# Fitting a nanobody to an Omnitrophica FeS-binding protein

A phenylalanine sits on a strand of this FeS-binding protein from an Omnitrophica bacterium, in a patch that also holds a tryptophan and several glutamates.

Target sequence: MQEIKIELFIPGEFKDEPIICDMIKNFKVSMKIVEASFSTESGWAYLILSGEDDEINRVFDFLRKKGINVEVREK

Starting nanobody (VHH): QVQLQESGGGLVQPGGSLRLSCSASGSTSNIAIMGWYRQALGKQRELVANIFGRGSTAYIDSVKGRFTISRDNAKNMVYLQMNSLKPEDTAVYFCNARLSAGNSNIITDRYWGQGTQVTVSS

This is the structural model for those sequences.
């Protein structure tokens, strides 16, 4: 069980995709939204993810397969 | 190690235009995202626009339709064309680069320029 702070940089091509929703629905993680800014052509989110190491790694794989950049700020 | 240098700021009347330039030098091969941020007096730095390695872009709503981010990969340059400027756009504008490792989507480093002042006033 770990807690990790991440920033997501979601390009406009994903504006109609439920990225945040899929992270919660498809993986055993919980999420606190620290700050977010979404518009018609951009998405940025600063999140605290909590979960088992394996589940957090699966979330990172999901984001990587979509080409969504993630910045880890601290654990 | 990336160095960023902004230029093109200045004083302009409302409704006017400016074009900001940012040159990147150093170890630029791993830049995943380049962008422009701004900081008005007494406020926190905020995103204005990003451009990604595949060429897609992102803008905050308050500048959408007025600002255009673009890049010239051969010159390692990023530009911000700012049209229909408003007094609310007055800020120091910073170029930003975010780097990833190899074939990863994980941002490992970020770099900032020194900033260029944009003042929109009559």
């Amino acid at each position: 069980m770990q807690e990790i702070k991440i920033e997501l940089f979601i390009p406009g091509e994903f504006k109609d995709e439920p990225i945040i929703c899929d992270m919660i629905k498809n993986f055993k993680v919980s999420m606190k939204i620290v700050e977010a800014s979404f518009s018609t052509e951009s998405g940025w989110a600063y999140l605290i993810l909590s979960g088992e190491d394996d589940e957090i790694n699966r979330v990172f794989d999901f984001l990587r397969k979509k080409g969504i950049n993630v910045e880890v700020r601290e654990k | 190690q990336v160095q960023l240098q902004e230029s093109g700021g200045g004083l302009v009347q409302p409704g006017g235009s400016l074009r900001l330039s940012c040159s990147a030098s150093g170890s630029t091969s791993n830049i995943a995202i380049m962008g422009w941020y701004r900081q008005a007096l007494g406020k926190q730095r905020e995103l204005v626009a990003n451009i990604f390695g595949r060429g897609s872009t992102a803008y905050i709503d308050s500048v959408k339709g007025r600002f255009t981010i673009s890049r010239d990969n051969a010159k390692n340059m990023v530009y911000l064309q700012m049209n229909s400027l408003k007094p609310e756009d007055t800020a120091v504008y910073f170029c930003n680069a975010r780097l990833s490792a190899g074939n990863s989507n994980i941002i490992t480093d970020r770099y900032w320029g020194q900033g260029t002042q944009v003042t929109v006033s009559s």

Each candidate applies swaps to the current lead and is compared with it. All structures and binding changes here are computed rather than measured, and reflect how a structure prediction model rates each variant's interface.

## G53D, S56G and A58R

All three swaps are in CDR2. The starting nanobody has no reliable pose, so there are no old contacts to describe. Predicted affinity is higher, and this becomes the current lead.

D53 hydrogen-bonds to target N69, G56 grazes target E41 and S42, and R58 lies against target W44. Arginine stacks well on aromatic rings, but any of the swaps could be responsible.

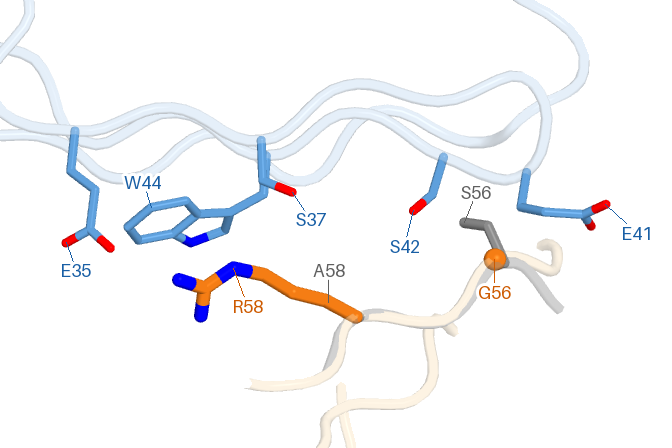
A58R and S56G near target E35, E41, S42 and W44, with the old binder laid onto the new pose, old side chains gray, new ones orange and target residues blue. In every panel, a dashed line is a polar contact in that particular model; a bond that most other predictions lack is treated as absent in the text.

## N50H and F52W

In CDR2, N50 just reaches target F9, while F52 rests on target F9, I10 and S42. The calculation favors the pair, and both carry forward.

H50 now packs against F9. W52 covers target F9, S42, G43 and W44 and hydrogen-bonds to the I10 backbone. Added ring surface and the indole NH plausibly outweigh lost contacts from binder R54 to target K66 and from binder R98 to F9.

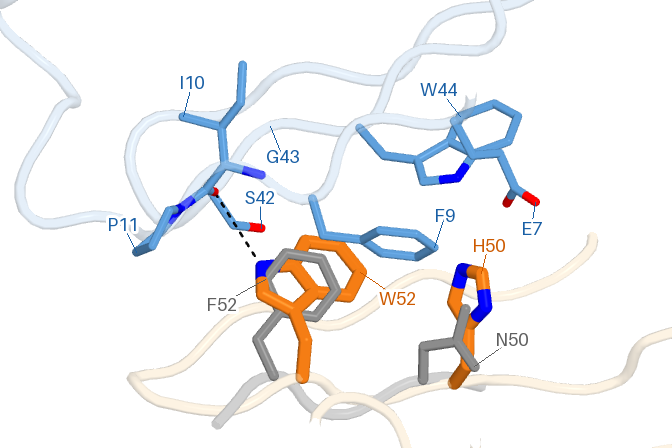
F52W and N50H beside target F9, I10, S42 and W44.

## G55F and R58F

Binder G55 has no steady contact, whereas R58 forms a salt bridge with target E35 and leans on W44. The result is a large predicted loss.

No dependable pose remains. Removing the salt bridge is one suspect, though this candidate cannot separate it from the bulk added at 55.

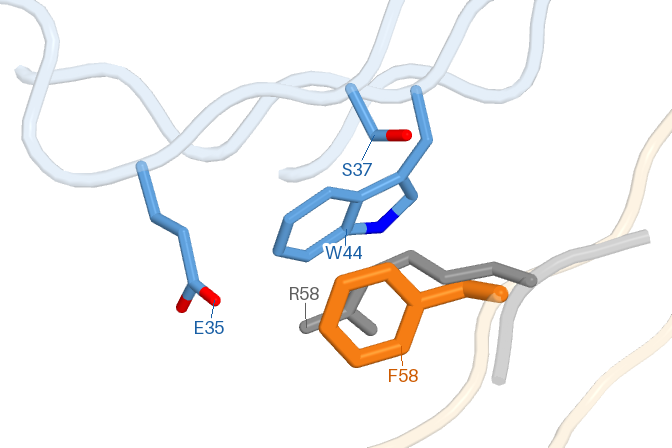
R58F with target E35, S37 and W44.

## I33R and H50Y

I33 in CDR1 and H50 in CDR2 both sit against target F9. This candidate is expected to be a much weaker binder.

R33 forms salt bridges with target E7 and E71, and Y50 hydrogen-bonds to E7. However, both leave F9, and binder W52 loses its bond to target I10. The new polar contacts apparently cannot replace that arrangement.

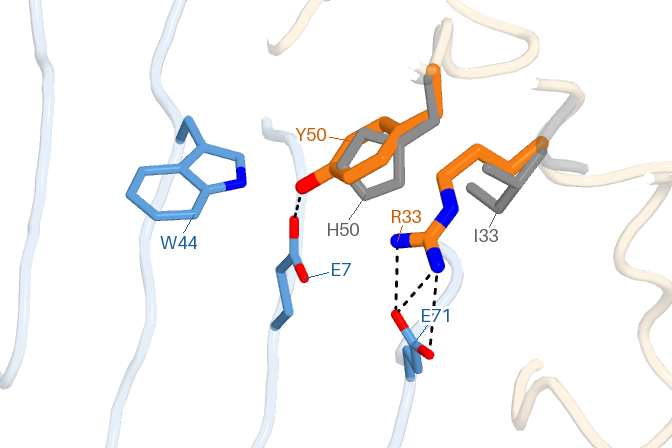
H50Y and I33R near target E7, W44 and E71, with the old binder laid onto the new pose.

## R58F

Here only the CDR2 arginine contacting target E35 and W44 changes. Predicted affinity is far lower.

The nanobody can no longer be placed reliably. Phenylalanine could in principle stack on W44 but cannot pair with E35, which suggests the charge matters.

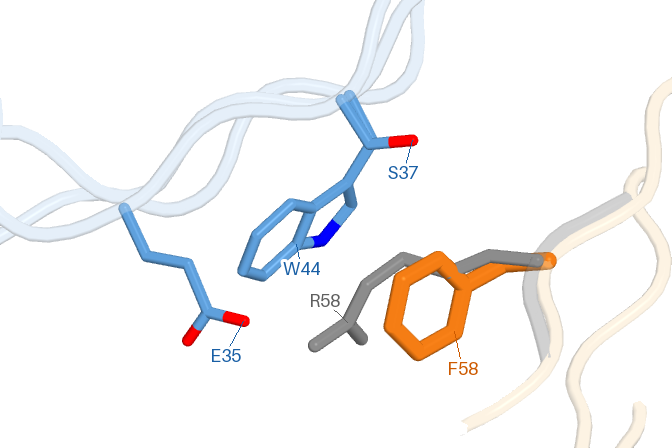
R58F laid onto the earlier pose, beside target E35, S37 and W44.

## R54Y

R54 in CDR2 touches target P11, forms a salt bridge with E13 and hydrogen-bonds to the G67 backbone. The calculation strongly disfavors the swap.

The pose becomes uncertain. A rigid, neutral ring may fit poorly among these target loops, where arginine can bend.

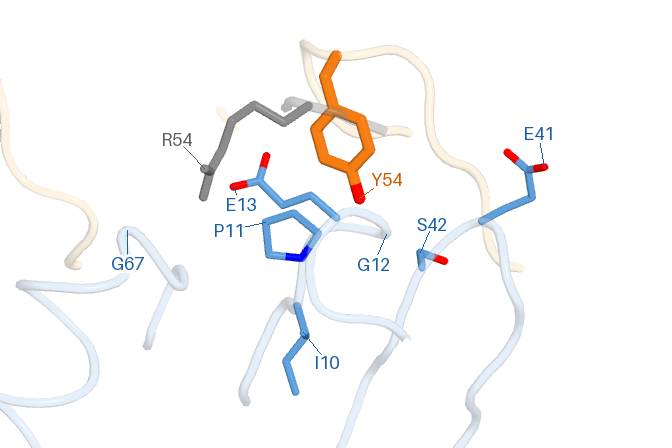
R54Y among target P11, E13 and G67.

## I33V, D53G and R110D

I33 contacts target F9, and D53 bonds to target N69. R110 in CDR3 pairs with target E7 and E71, close to the like-charged R73. Together the swaps bring a large predicted loss.

There is no trustworthy pose to inspect. Aspartate facing two glutamates is a likely source of repulsion, but no swap is isolated.

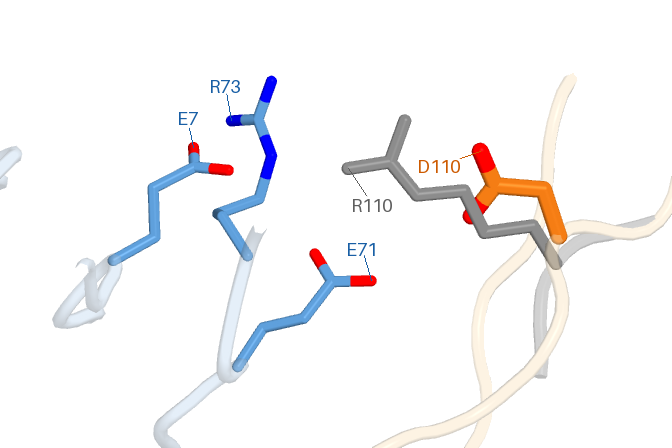
R110D laid onto the earlier pose, near target E7, E71 and R73.

## G56R and I107M

G56 brushes target S42. I107 in CDR3 nestles against target F9, V70 and E71 and shares a backbone hydrogen bond with V70. A much weaker binder is expected.

The model finds no convincing placement. Arginine may crowd CDR2, or flexible methionine may support the backbone pairing less well than isoleucine.

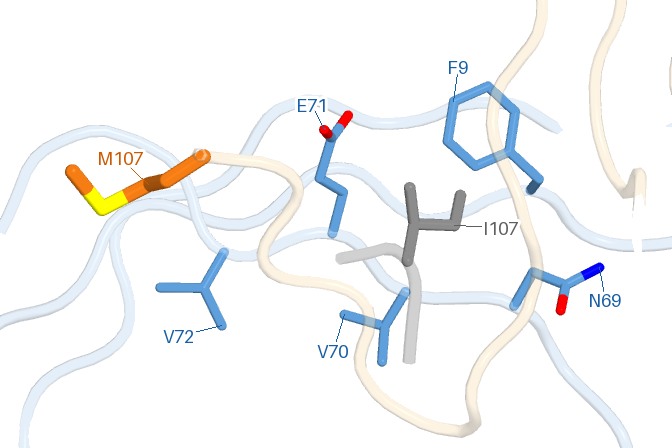
I107M laid onto the earlier pose, with target F9, V70 and E71.

## I107F

The same isoleucine, lying against target F9, V70 and E71, now changes alone. Predicted affinity drops sharply.

No reliable pose emerges. Hydrophobicity seems insufficient here, and the ring is perhaps too large for the space.

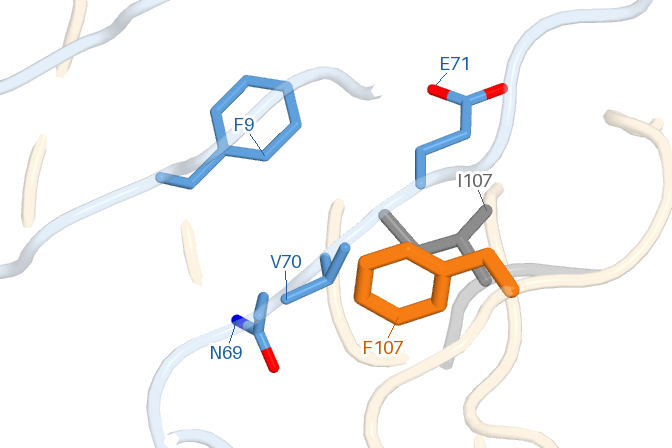
I107F beside target F9, N69, V70 and E71.

## H50F, T57N and N105A

In CDR2, H50 rests on target F9 and T57 skims S42. N105 in CDR3 touches target G67 and I68 and hydrogen-bonds to G67, N69 and V70. This combination is heavily disfavored by the calculation.

F50 and N57 keep similar contacts, while A105 makes only backbone bonds to N69 and V70. Binder W52 also loses target W44, and I107 loses F9, though each gains another contact. Trimming the asparagine may contribute, but the blame cannot be divided.

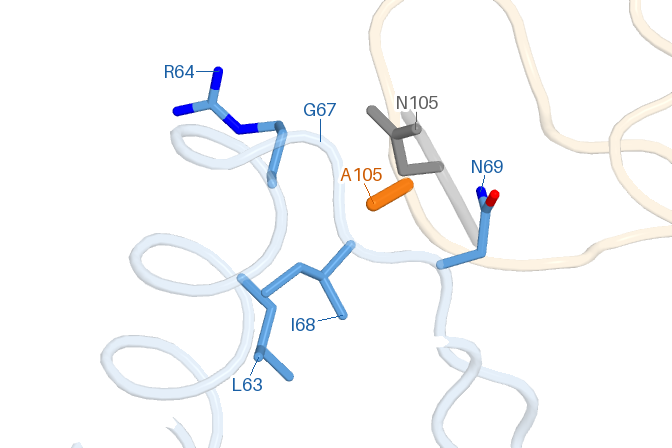
N105A near target R64, G67, I68 and N69.

## R58L and R98K

R58 contacts target E35 and W44, and R98 in CDR3 bridges target E7 and E71. The predicted loss is large.

The pose is again unresolved. Leucine removes the charge at 58, which could be enough, so this says little about lysine at 98.

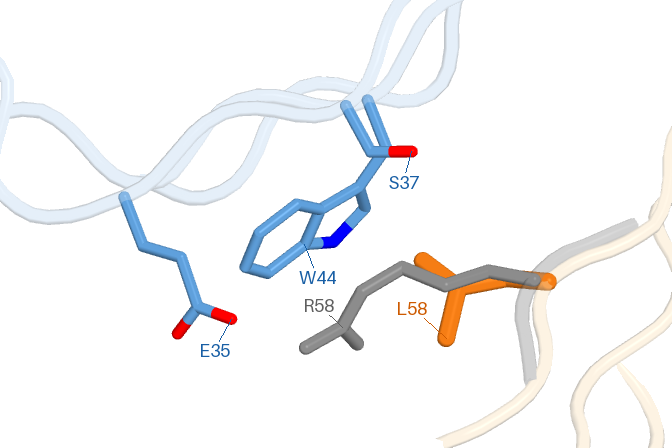
R58L laid onto the earlier pose, by target E35, S37 and W44.

## I33V

This swap removes one carbon from the CDR1 side chain resting on target F9. It gives a predicted gain and joins the current lead.

V33 still contacts F9, and binder A32 now reaches target N69, so the smaller residue may let CDR1 settle closer. The earlier loss involving I33V therefore probably came from its companion swaps.

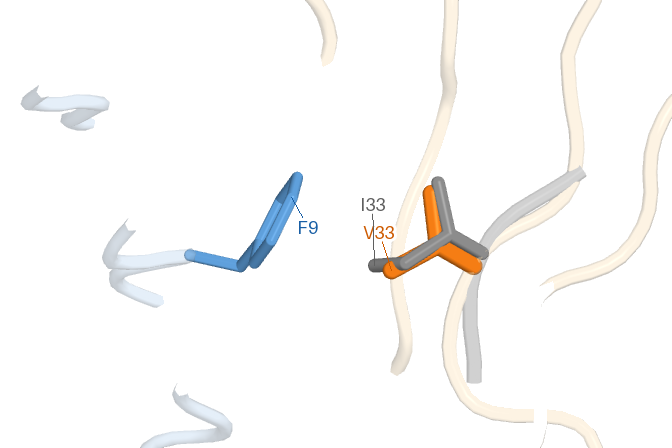
I33V next to target F9.

## G55S, R58Q and R98Y

In the current lead, G55 shares a backbone bond with target G12. R58 contacts target E35 and W44, and R98 contacts target E7, E71 and F9. Predicted affinity is much lower.

No credible pose survives. Removing two positive charges from opposite an acidic surface is the simplest explanation, although the serine's effect is unknown.

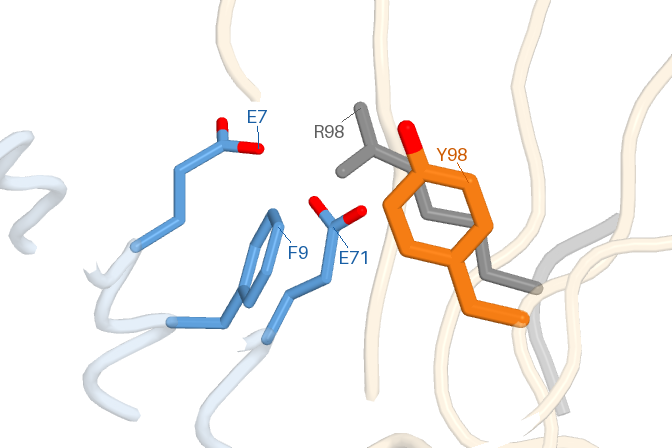
R98Y with target E7, F9 and E71.

## I107L

I107, against target F9, V70 and E71, is exchanged for its isomer. The candidate is expected to be a weaker binder.

L107 keeps F9, E71 and the V70 backbone bond, but its packing moves from V70 to target N69, which binder A32 no longer reaches. Since size is unchanged, branching at the beta carbon seems to matter.

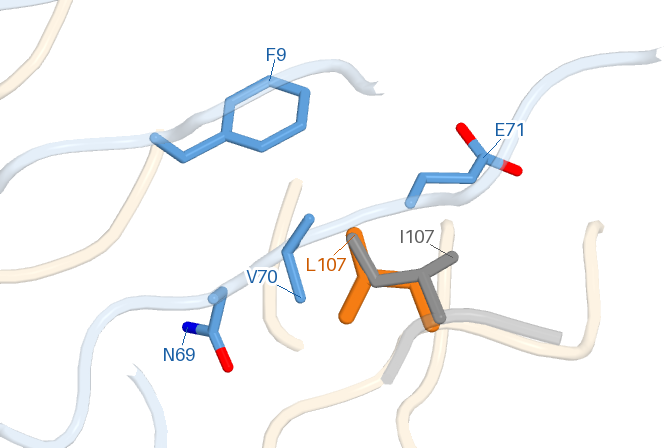
I107L among target F9, N69, V70 and E71.

## G55T and S100N

G55 bonds to the target G12 backbone, and S100 in CDR3 only grazes target N69. The pair is favored by the calculation and enters the current lead.

T55 lies against target E41 and hydrogen-bonds to its backbone and to S42, while N100 bonds to N69. Binder D53 picks up target P11 and G12 as R54 gives up P11, E13 and G67. The new hydrogen bonds appear to repay the lost E13 salt bridge, though neither swap can take sole credit.

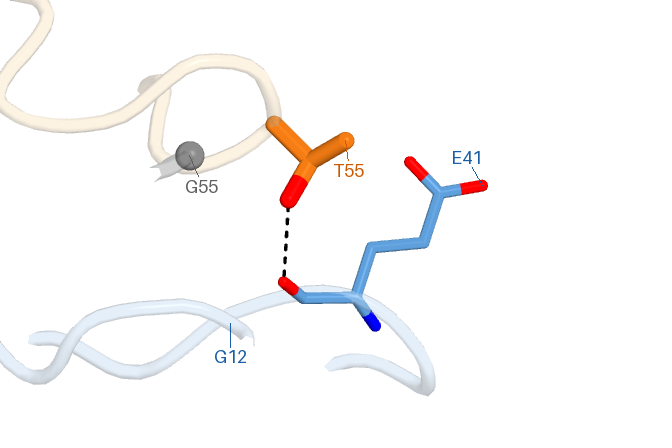
G55T near target G12 and E41, with the old binder laid onto the new pose.

## G56K

G56 in CDR2 makes only glancing contact with target S42. With lysine, predicted affinity is lower.

K56 touches target G12, E41 and S42 without forming a salt bridge, and neighboring T55 loses its hold on E41. The long side chain seems to displace a better interaction.

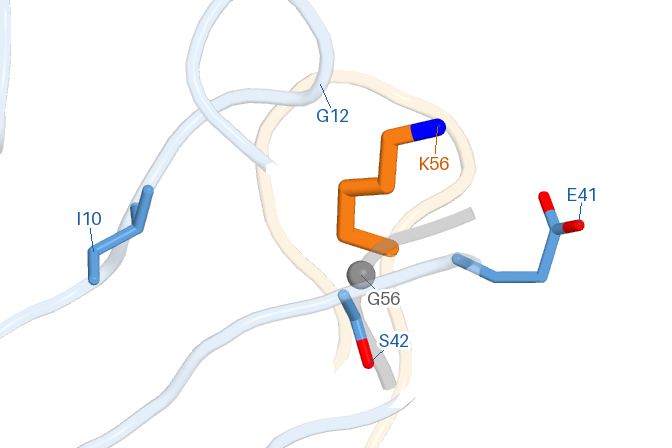
G56K beside target G12, E41 and S42.

## N105P and R110Y

N105 now rests on target R64 and bonds to the I68 and V70 backbones, while R110 pairs with target E71. These CDR3 swaps produce a predicted loss.

P105 keeps R64 and V70 but drops the I68 bond. Y110 touches and hydrogen-bonds to E71, and binder I107 loses target N69. Either the missing bond or the missing charge could explain the result.

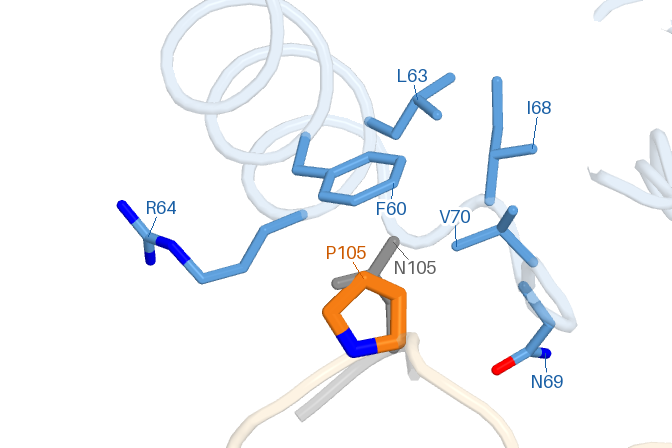
N105P with target R64, I68, N69 and V70.

## A32Y

A32 in CDR1 sits against target N69. The calculation strongly disfavors tyrosine here.

Y32 still touches N69, and binder R110 even gains a salt bridge with target E7. The contacts do not explain this result.

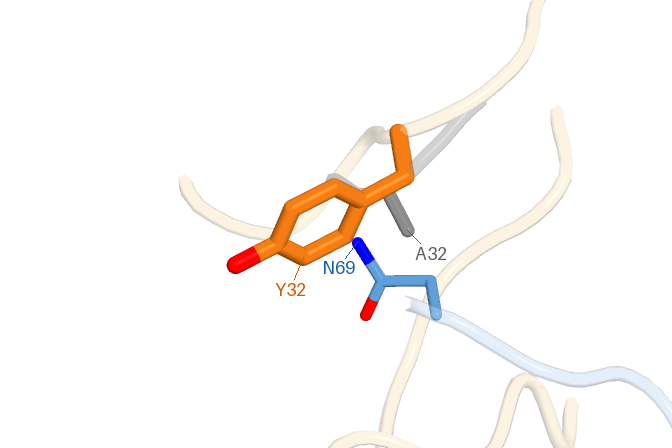
A32Y beside target N69.

## N105I and R110L

Again N105 contacts target R64, I68 and V70, and R110 pairs with target E71. This candidate is expected to bind far more weakly.

I105 spreads over target R64, G67, I68 and V70, and binder I106 reaches target F60. But the I68 hydrogen bond is gone, I107 loses target N69, and L110 hardly meets E71. Extra hydrophobic contact apparently fails to replace the polar interactions.

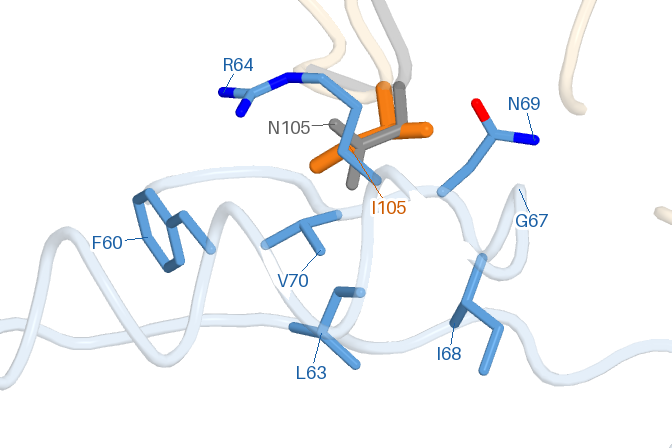
N105I among target F60, R64, G67, I68 and V70.

## The final design and what the target wants

The best design is the lead reached with G55T and S100N. It carries I33V, N50H, F52W, G53D, G55T, S56G, A58R and S100N, with a confidently modelled interface and far higher predicted affinity than the start.

Final sequence: QVQLQESGGGLVQPGGSLRLSCSASGSTSNIAVMGWYRQALGKQRELVAHIWDRTGTRYIDSVKGRFTISRDNAKNMVYLQMNSLKPEDTAVYFCNARLNAGNSNIITDRYWGQGTQVTVSS

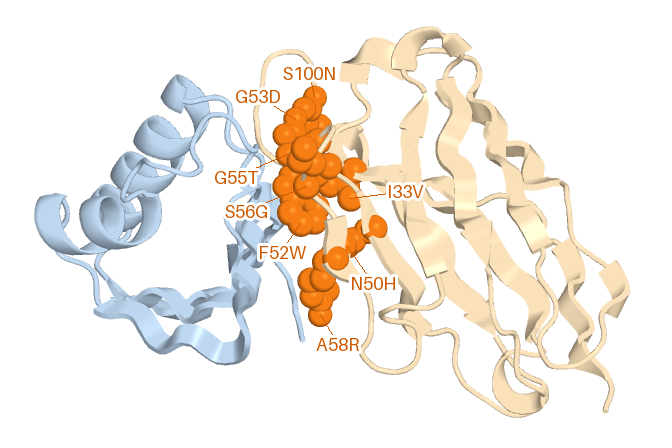
The final complex, with the target pale blue, the binder pale orange and side chains that differ from the start as orange spheres.

The predictions favor a closely fitted cluster around target F9: beta-branched V33 and I107, plus the rings of H50 and W52, which also reach target W44. They favor positive charge opposite the glutamates, with binder R58 at target E35 and W44, R98 at E7 and E71, and R110 at E71. Of those three, only R58 is tested alone.

Short polar side chains suit the rest of the modelled interface: binder D53, T55 and N105 bond to the target backbone at G12, E41 and I68, and N100 bonds to N69. CDR3 also pairs its backbone with target V70.

The predictions argue against removing those three arginines, reshaping I107, or putting large side chains at binder positions 32 and 56. They also disfavor candidates that gain contacts while giving up packing on F9.